# Mutating a nanobody against a phage helix-turn-helix protein

The target is a helix-turn-helix domain protein from unclassified Caudoviricetes.

Target sequence, possibly one domain of the protein: MKQMKPYGLVDRNIILNKNLSLEAKGIYGILMSLDGTDFELDEICECVSEGKEVVEKALNELVNHGFISFEK

Starting nanobody, numbered sequentially along the chain: QVQLVESGGGLVQAGGSLRLSCAASGFTNDGIAIHWYRQAPGKEREWVAAIGDDADSKHYADSVKGRFTISRDNAKNTVYLQMNSLKPEDTAVYYCNVIVFSSYGSAKNYWGQGTQVTVSA

In silico complex, binder last:
């Protein structure tokens, strides 16, 4: 597991965006808290109580709104 | 082999302008969402501005609205931050950031090494 910083960055454009779900906002906070390059979906899932499908949906939500990018 | 390289920082007097560049290489996407952050000495890193992967989605922190402009050169895979009316409180190391989610079930969070901006009174 990659070492997490004690603080996460707050992107107000994402956190205060009424068009994003709580799940998307939470996943963004997790991604910004992980320092490094690559981390597996399972590592992200270890940070939440929800299942893998909820995490994937949140990630796709962030992609669809243009806050993160999808690599085919 | 993915790299983000910031440039364009320097020393400038208050009221002056600087243009920062974030050159992105090694990405396979046609466009990438890029965020600018900054960190002043002794302070937490804070979000500044973002441009979406389609270049029409632009967002700014309240502290920089009207003074900073983010843009993209699609031909050069480069994002710019034009900083006008600079103030001493804009002094910081400026970083660009990209997050990519892949079909292989991984997420990658890329940061550049940063470029120093110093605004003297």
């Amino acid at each position: 597991m990659k070492q997490m910083k004690p603080y996460g960055l707050v992107d107000r454009n994402i956190i205060l965006n009424k068009n994003l779900s709580l799940e998307a906002k939470g996943i963004y906070g997790i991604l910004m808290s992980l320092d490094g390059t690559d981390f597996e979906l399972d590592e992200i899932c270890e940070c939440v109580s929800e299942g893998k499908e909820v995490v994937e949906k949140a990630l796709n939500e962030l992609v669809n709104h243009g806050f993160i990018s999808f690599e085919k | 082999q993915v790299q983000l390289v910031e440039s364009g920082g320097g020393l400038v007097q208050a009221g002056g302008s600087l243009r920062l560049s974030c050159a992105a290489s090694g990405f396979t996407n046609d466009g990438i969402a890029i965020h600018w952050y900054r960190q002043a000495p002794g302070k937490e890193r804070e979000w500044v501005a973002a441009i979406g992967d389609d270049a029409d989605s632009k967002h700014y922190a309240d502290s920089v609205k009207g003074r900073f402009t983010i843009s993209r050169d699609n031909a050069k895979n480069t994002v710019y931050l034009q900083m006008n009316s600079l103030k001493p409180e804009d002094t910081a190391v400026y970083y660009c950031n990209v997050i990519v989610f892949s079909s292989y079930g991984s997420a990658k969070n890329y940061w550049g090494q940063g470029t120093q901006v110093t605004v003297s009174a």

Every structure and binding outcome here is a computed prediction, not a measurement.

## Step 1: p.His35Tyr and p.Gly52Gln

With the starting design as the parent, p.His35Tyr and p.Gly52Gln lower predicted affinity. In the parent, His35 in CDR1 hydrogen-bonds to the backbone of target Phe67, while Gly52 in CDR2 grazes target Gly66. Both replacements are larger and may crowd this loop, but the variant has no reliable pose to confirm that. The parent stays.

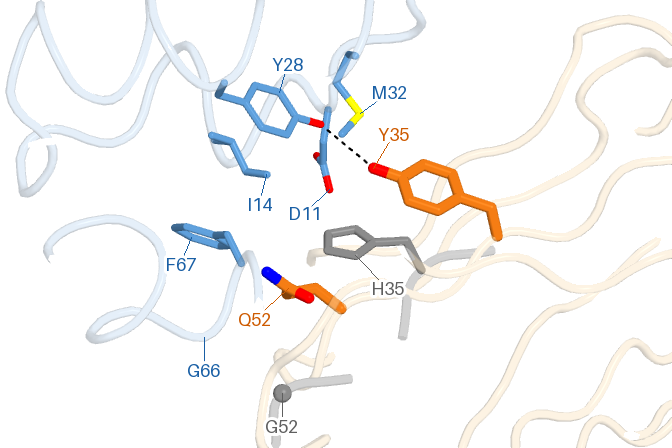
p.His35Tyr and p.Gly52Gln near target Tyr28, Met32, Gly66 and Phe67, with old side chains in gray, new ones in orange and target residues in blue. Dashes in these pictures mark polar contacts in a single prediction; the discussion ignores those that don't recur across predictions.

## Step 2: p.Asn29Phe and p.Lys108Phe

With p.Asn29Phe and p.Lys108Phe, the binder is predicted to hold the target less firmly. Asn29 in CDR1 hydrogen-bonds to the backbone of target Phe70, and Lys108 in CDR3 rests against target Asp38. A phenyl ring offers neither a hydrogen-bonding group nor a positive charge, so either mutation could be responsible. The variant's placement is uncertain, and both are dropped.

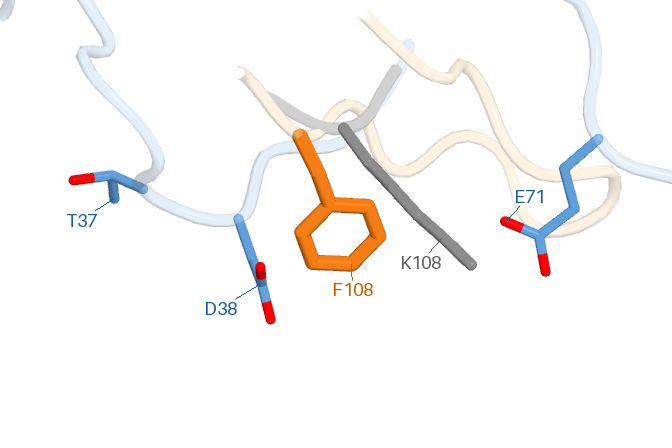
p.Lys108Phe with target Thr37, Asp38 and Glu71.

## Step 3: p.His59Ser

The p.His59Ser variant's predicted affinity decreases. His59 in CDR2 only brushes target Phe67, so the parent's contacts do little to explain the loss, and the variant yields no dependable pose. Because this mutation comes alone, it suggests that histidine contributes something a small serine cannot. His59 is retained.

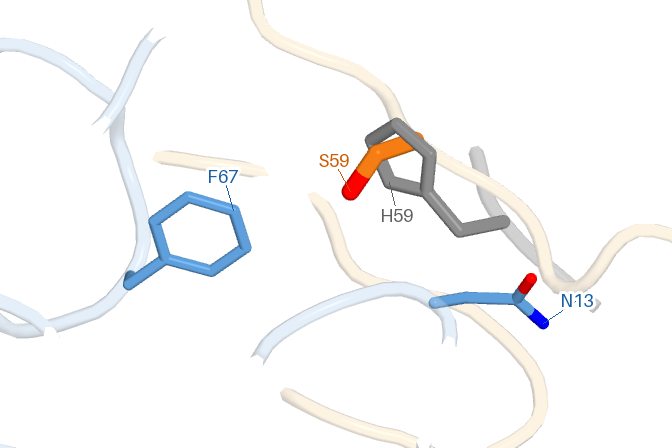
p.His59Ser with target Asn13 and Phe67.

## Step 4: p.Val100Tyr

The p.Val100Tyr mutation is a predicted improvement on the parent. Valine at this CDR3 position lies against target Ser69 and Glu71, and tyrosine keeps the same partners. Its broad ring may cover them more fully, with a hydroxyl suited to their polar surroundings. Binder Asn29 also gains contact with target Lys72. This variant becomes the parent.

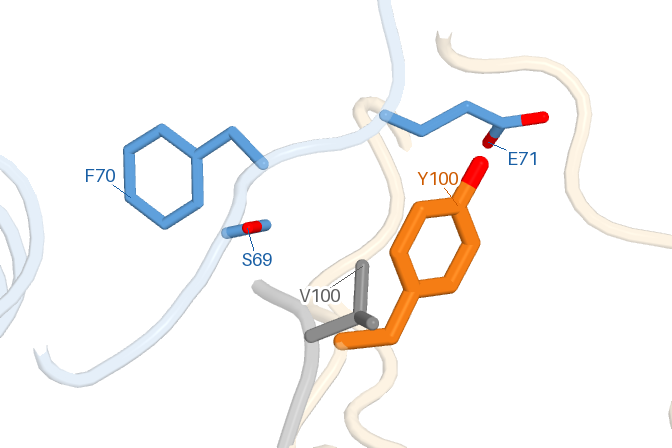
p.Val100Tyr with target Ser69, Phe70 and Glu71.

## Step 5: p.His59Tyr and p.Asn109Tyr

Together, p.His59Tyr and p.Asn109Tyr weaken predicted binding. In the current parent, His59 hydrogen-bonds to the backbone of target His65 and leans on Phe67, while Asn109 in CDR3 only skims target Leu31 and the stretch from Leu34 to Thr37. No trustworthy pose emerges. Losing His59 was already costly by itself, so this step says little about tyrosine at 109. Neither mutation is kept.

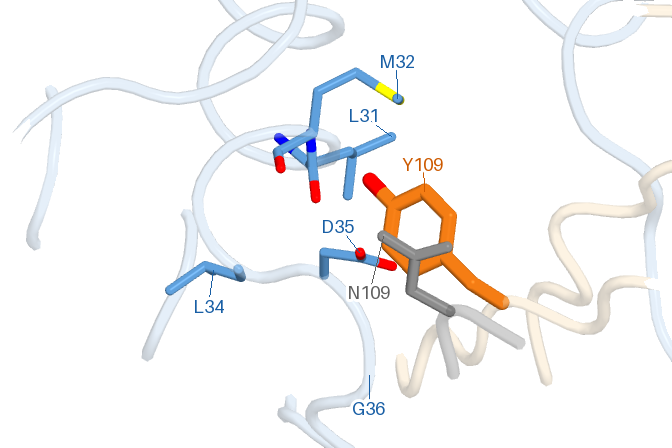
p.Asn109Tyr with target Leu31, Met32, Leu34, Asp35 and Gly36.

## Step 6: p.Lys108Arg

Relative to the parent, p.Lys108Arg keeps predicted affinity near baseline. Arginine lies against target Asp38, as lysine does, and adds a salt bridge to it. Lysine already supplies a positive charge there, which may be why the new bridge brings no clear benefit. The parent keeps Lys108.

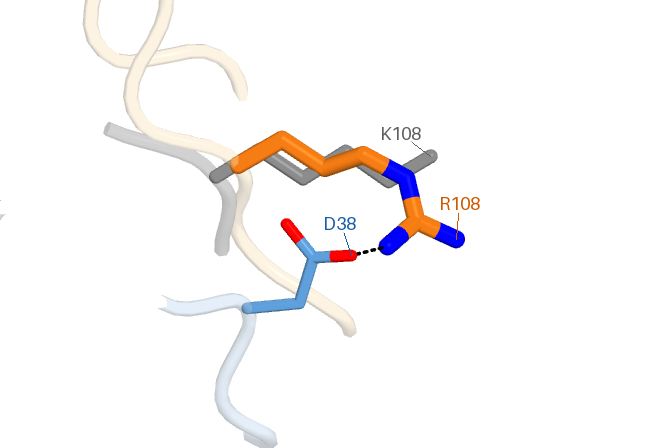
p.Lys108Arg with target Asp38.

## Step 7: p.His59Trp and p.Ser106Arg

With p.His59Trp and p.Ser106Arg, the binder is expected to hold the target much less firmly. Tryptophan may be too bulky to reproduce the fit of His59 against target His65 and Phe67. Ser106 in CDR3 lightly touches target Phe39 and Glu40, and arginine could in principle pair with that glutamate, but the model cannot place this variant with confidence. Both mutations are discarded.

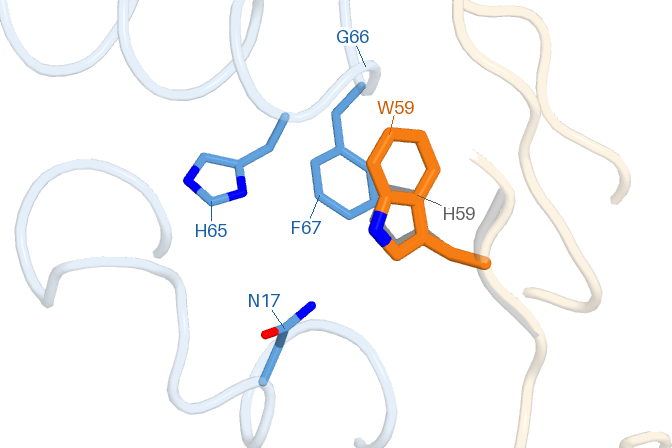
p.His59Trp laid onto the parent's pose, with target Asn17, His65, Gly66 and Phe67.

## Step 8: p.Asn29Asp and p.Gly52Pro

The variant carrying p.Asn29Asp and p.Gly52Pro has decreased predicted affinity. The parent's Asn29 hydrogen-bonds to the backbone of target Phe70 and Lys72 and rests against Glu71 and Lys72. Aspartate removes the amide's donor group and brings a negative charge near Glu71, while proline restricts the binder's backbone beside target Gly66. Either could hurt, and the pose is unresolved. The parent stands.

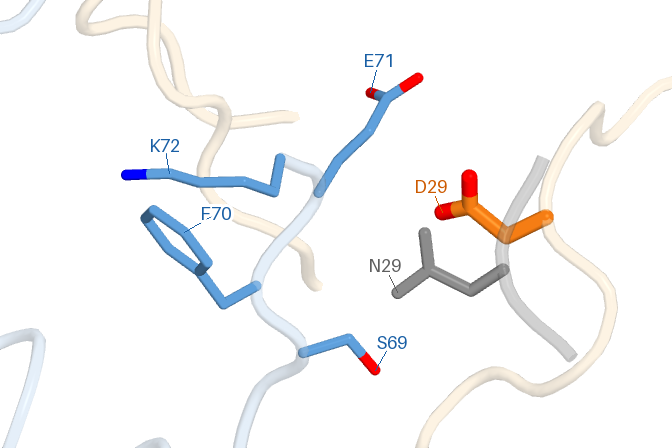
p.Asn29Asp with target Ser69, Phe70, Glu71 and Lys72.

## Step 9: p.His59Leu and p.Phe101Ser

The pair p.His59Leu and p.Phe101Ser is a large predicted regression from the parent. Phe101 in CDR3 nestles against target Ile44, Leu59 and Phe70, while its backbone pairs with Ser69 and Glu71. Serine would leave that hydrophobic cluster largely uncovered, and leucine cannot make the side-chain hydrogen bond of binder His59. No convincing pose is found, and the two effects cannot be separated. Both are dropped.

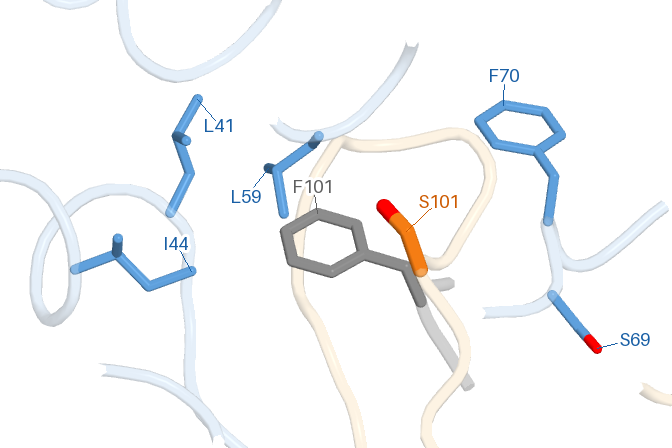
p.Phe101Ser with target Leu41, Ile44, Leu59, Ser69 and Phe70.

## Step 10: p.Asn29Gln and p.Lys108His

Combined, p.Asn29Gln and p.Lys108His leave predicted binding about unchanged. Gln29 preserves the hydrogen bonds to the backbone of target Phe70 and Lys72, though it no longer rests on Glu71. His108 hydrogen-bonds to target Asp38, where lysine only packed. Elsewhere, binder Tyr37 loses its hydrogen bond to target Tyr28. Both positions seem to tolerate a substitute with suitable polar chemistry, but the parent is retained.

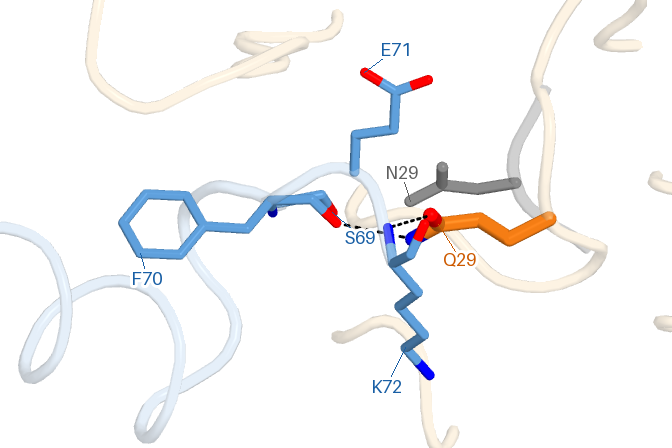
p.Asn29Gln with target Ser69, Phe70, Glu71 and Lys72.

## Step 11: p.Ala107Gly and p.Asn109Phe

Against the parent, p.Ala107Gly and p.Asn109Phe raise predicted affinity greatly. Where Asn109 made only glancing contact, phenylalanine packs against target Leu31, Met32, Leu34, Asp35 and Phe39, a mostly hydrophobic patch where a helix runs into a loop. Gly107 in CDR3 keeps the backbone hydrogen bonding to Phe39 but gives up alanine's packing against it. Burying the new ring plausibly drives the gain, perhaps with glycine making room, though neither mutation is tested alone.

The surroundings adjust too. Binder Asp53 forms a salt bridge with target Lys72, Phe101 reaches target Phe39, and Ser106 hydrogen-bonds to target Glu40, while binder Ala33, Tyr37 and Ile99 lose contacts. Both mutations pass into the new parent.

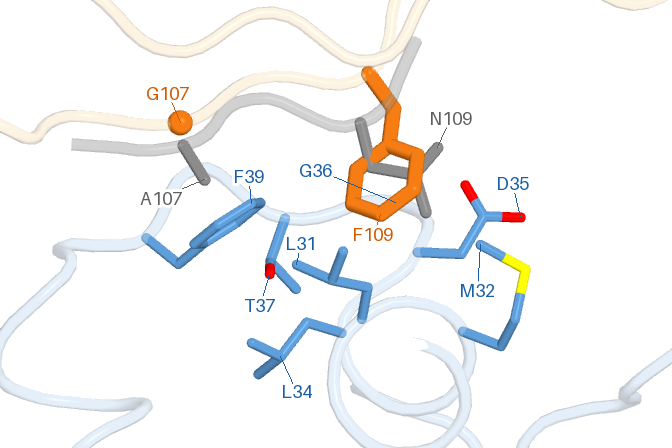
p.Asn109Phe and p.Ala107Gly with target Leu31, Met32, Leu34, Asp35 and Phe39.

## Step 12: p.Gly52Ala and p.Tyr100Arg

With p.Gly52Ala and p.Tyr100Arg, the binder is predicted to hold the target far less firmly. Ala52 grazes target Gly66 as glycine does, and Arg100 lies against target Ser69 and Glu71 as tyrosine does, forming no salt bridge. These similar contacts do not explain the drop. The visible loss is at binder Asn29, which lets go of target Glu71 and the backbone of Phe70 and Lys72, so the damage may be indirect. The parent stays.

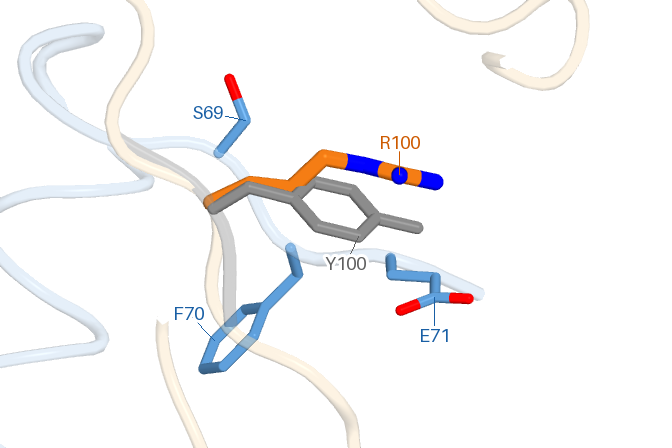
p.Tyr100Arg with target Ser69, Phe70 and Glu71.

## Step 13: p.Phe109Lys

The p.Phe109Lys variant's computed affinity decreases. Lysine hydrogen-bonds to the backbone of target Leu31 and Leu34, pairs its own backbone with Thr37 and still touches Phe39, but the ring's packing on Leu31, Met32, Leu34 and Asp35 disappears. Binder Thr28 gains a hydrogen bond to target Glu71, while Ser103 loses its bonds to that residue and the bridge from binder Asp53 to target Lys72 breaks. The new polar bonds apparently cannot replace hydrophobic burial, so Phe109 remains.

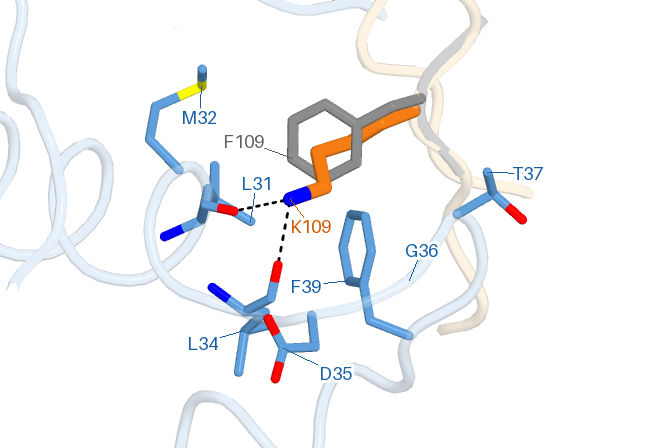
p.Phe109Lys with target Leu31, Met32, Leu34, Thr37 and Phe39.

## Step 14: p.Phe101Val and p.Ser102Asn

Taken together, p.Phe101Val and p.Ser102Asn are a predicted regression from the parent. Val101 keeps the backbone pairing with target Ser69 and Glu71 and still touches Phe39 and Phe70, but no longer reaches Leu31, Ile44, Leu59 or Ile68. Its CDR3 neighbor Asn102 packs against target Glu71, which serine only brushed, and binder Lys108 gains a salt bridge to target Asp38. As in step 9, an underfilled pocket is a likely cause, although neither step isolates position 101. Neither mutation is kept.

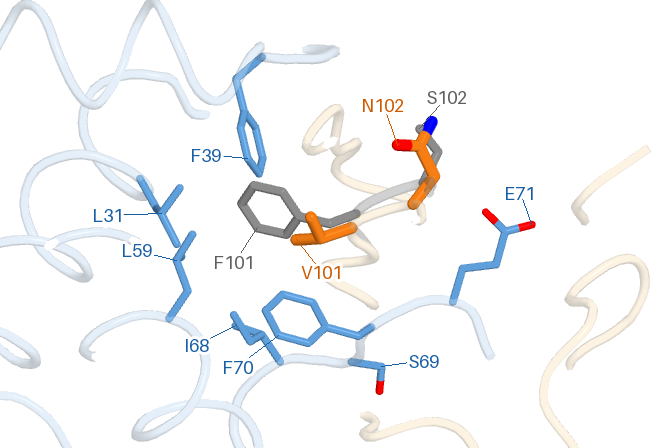
p.Phe101Val and p.Ser102Asn with target Leu31, Phe39, Leu59, Ile68, Phe70 and Glu71.

## Step 15: p.Asp56Ser and p.Ser103Arg

Jointly, p.Asp56Ser and p.Ser103Arg strengthen predicted binding. Position 56 in CDR2 has no lasting target contact with either residue. In CDR3, Arg103 keeps its backbone hydrogen bond to target Glu71 and trades serine's side-chain hydrogen bond for packing and a salt bridge. Binder Ala33 also gains contact with target Gly66. The new charge pair is the most direct explanation, though removing the charge of Asp56 may contribute. Both mutations are carried forward.

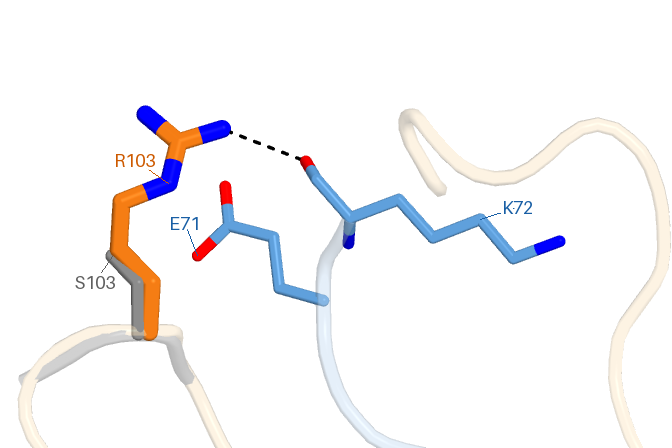
p.Ser103Arg with target Glu71 and Lys72.

## Step 16: p.Gly105Asn and p.Lys108Asp

With the parent as the baseline, p.Gly105Asn and p.Lys108Asp lower predicted affinity. Asn105 in CDR3 retains glycine's backbone hydrogen bonding to target Leu41 and adds packing against it. Asp108 still touches target Asp38, but now puts like charges together. Binder Ser106 loses its hydrogen bond to target Glu40, while Thr28 gains one to target Glu71. Repulsion is a plausible cause, given that arginine and histidine were tolerated at 108, but Asn105 may share responsibility. The parent is retained.

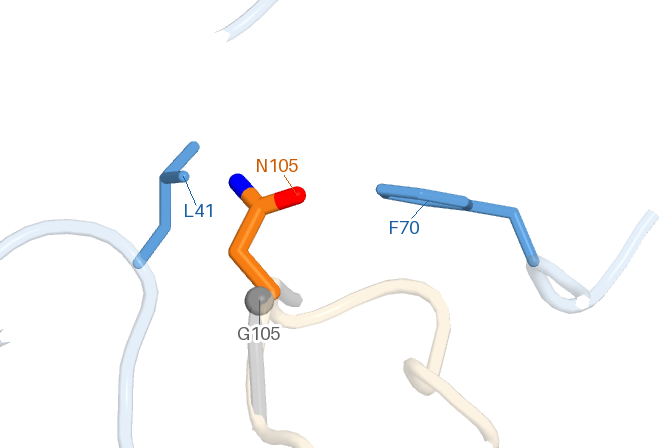
p.Gly105Asn with target Leu41 and Phe70.

## What the predictions favor

The best design comes from step 15 and carries p.Asp56Ser, p.Val100Tyr, p.Ser103Arg, p.Ala107Gly and p.Asn109Phe. Its predicted binding is far better than the starting design's, and its interface is modelled with moderate confidence.

Final sequence: QVQLVESGGGLVQAGGSLRLSCAASGFTNDGIAIHWYRQAPGKEREWVAAIGDDASSKHYADSVKGRFTISRDNAKNTVYLQMNSLKPEDTAVYYCNVIYFSRYGSGKFYWGQGTQVTVSA

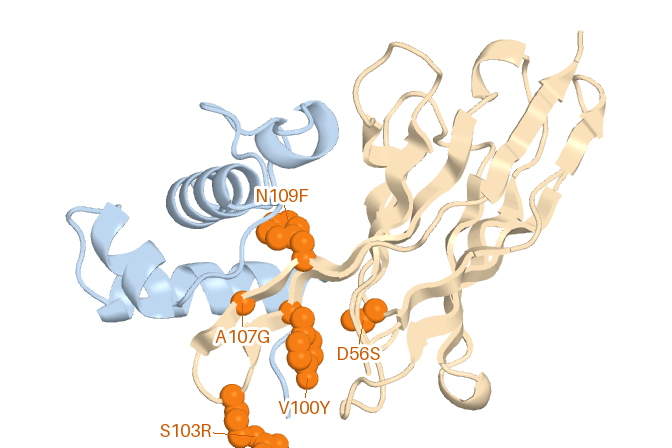
The whole final complex, with the target in pale blue, the binder in pale orange and side chains that differ from the start as orange spheres.

The predictions favor a CDR3 that pairs its backbone with the target and anchors itself with large hydrophobic rings. Binder residues 99, 101 and 103 hydrogen-bond along target Ser69 and Glu71, while Gly105 and Gly107 pair with target Leu41 and Phe39. Phe101 fills the pocket lined by target Leu31, Phe39, Ile44, Leu59, Ile68 and Phe70, and Phe109 covers the adjoining patch around Leu31, Met32 and Leu34.

Around this core, the favored binder has tyrosine at 100, arginine at 103 facing target Glu71, and lysine, arginine or histidine at 108 beside target Asp38. It keeps an amide at 29 and histidines at 35 and 59 to hydrogen-bond with the target's backbone.

The predictions argue against replacing binder His59 or putting lysine at 109. With less certainty, because those mutations came in pairs, they also disfavor shrinking Phe101, replacing His35 or Gly52, arginine at 100, and aspartate or phenylalanine at 29 or 108. An added salt bridge is not always a predicted gain, and it is unlikely to repay the loss of a buried ring.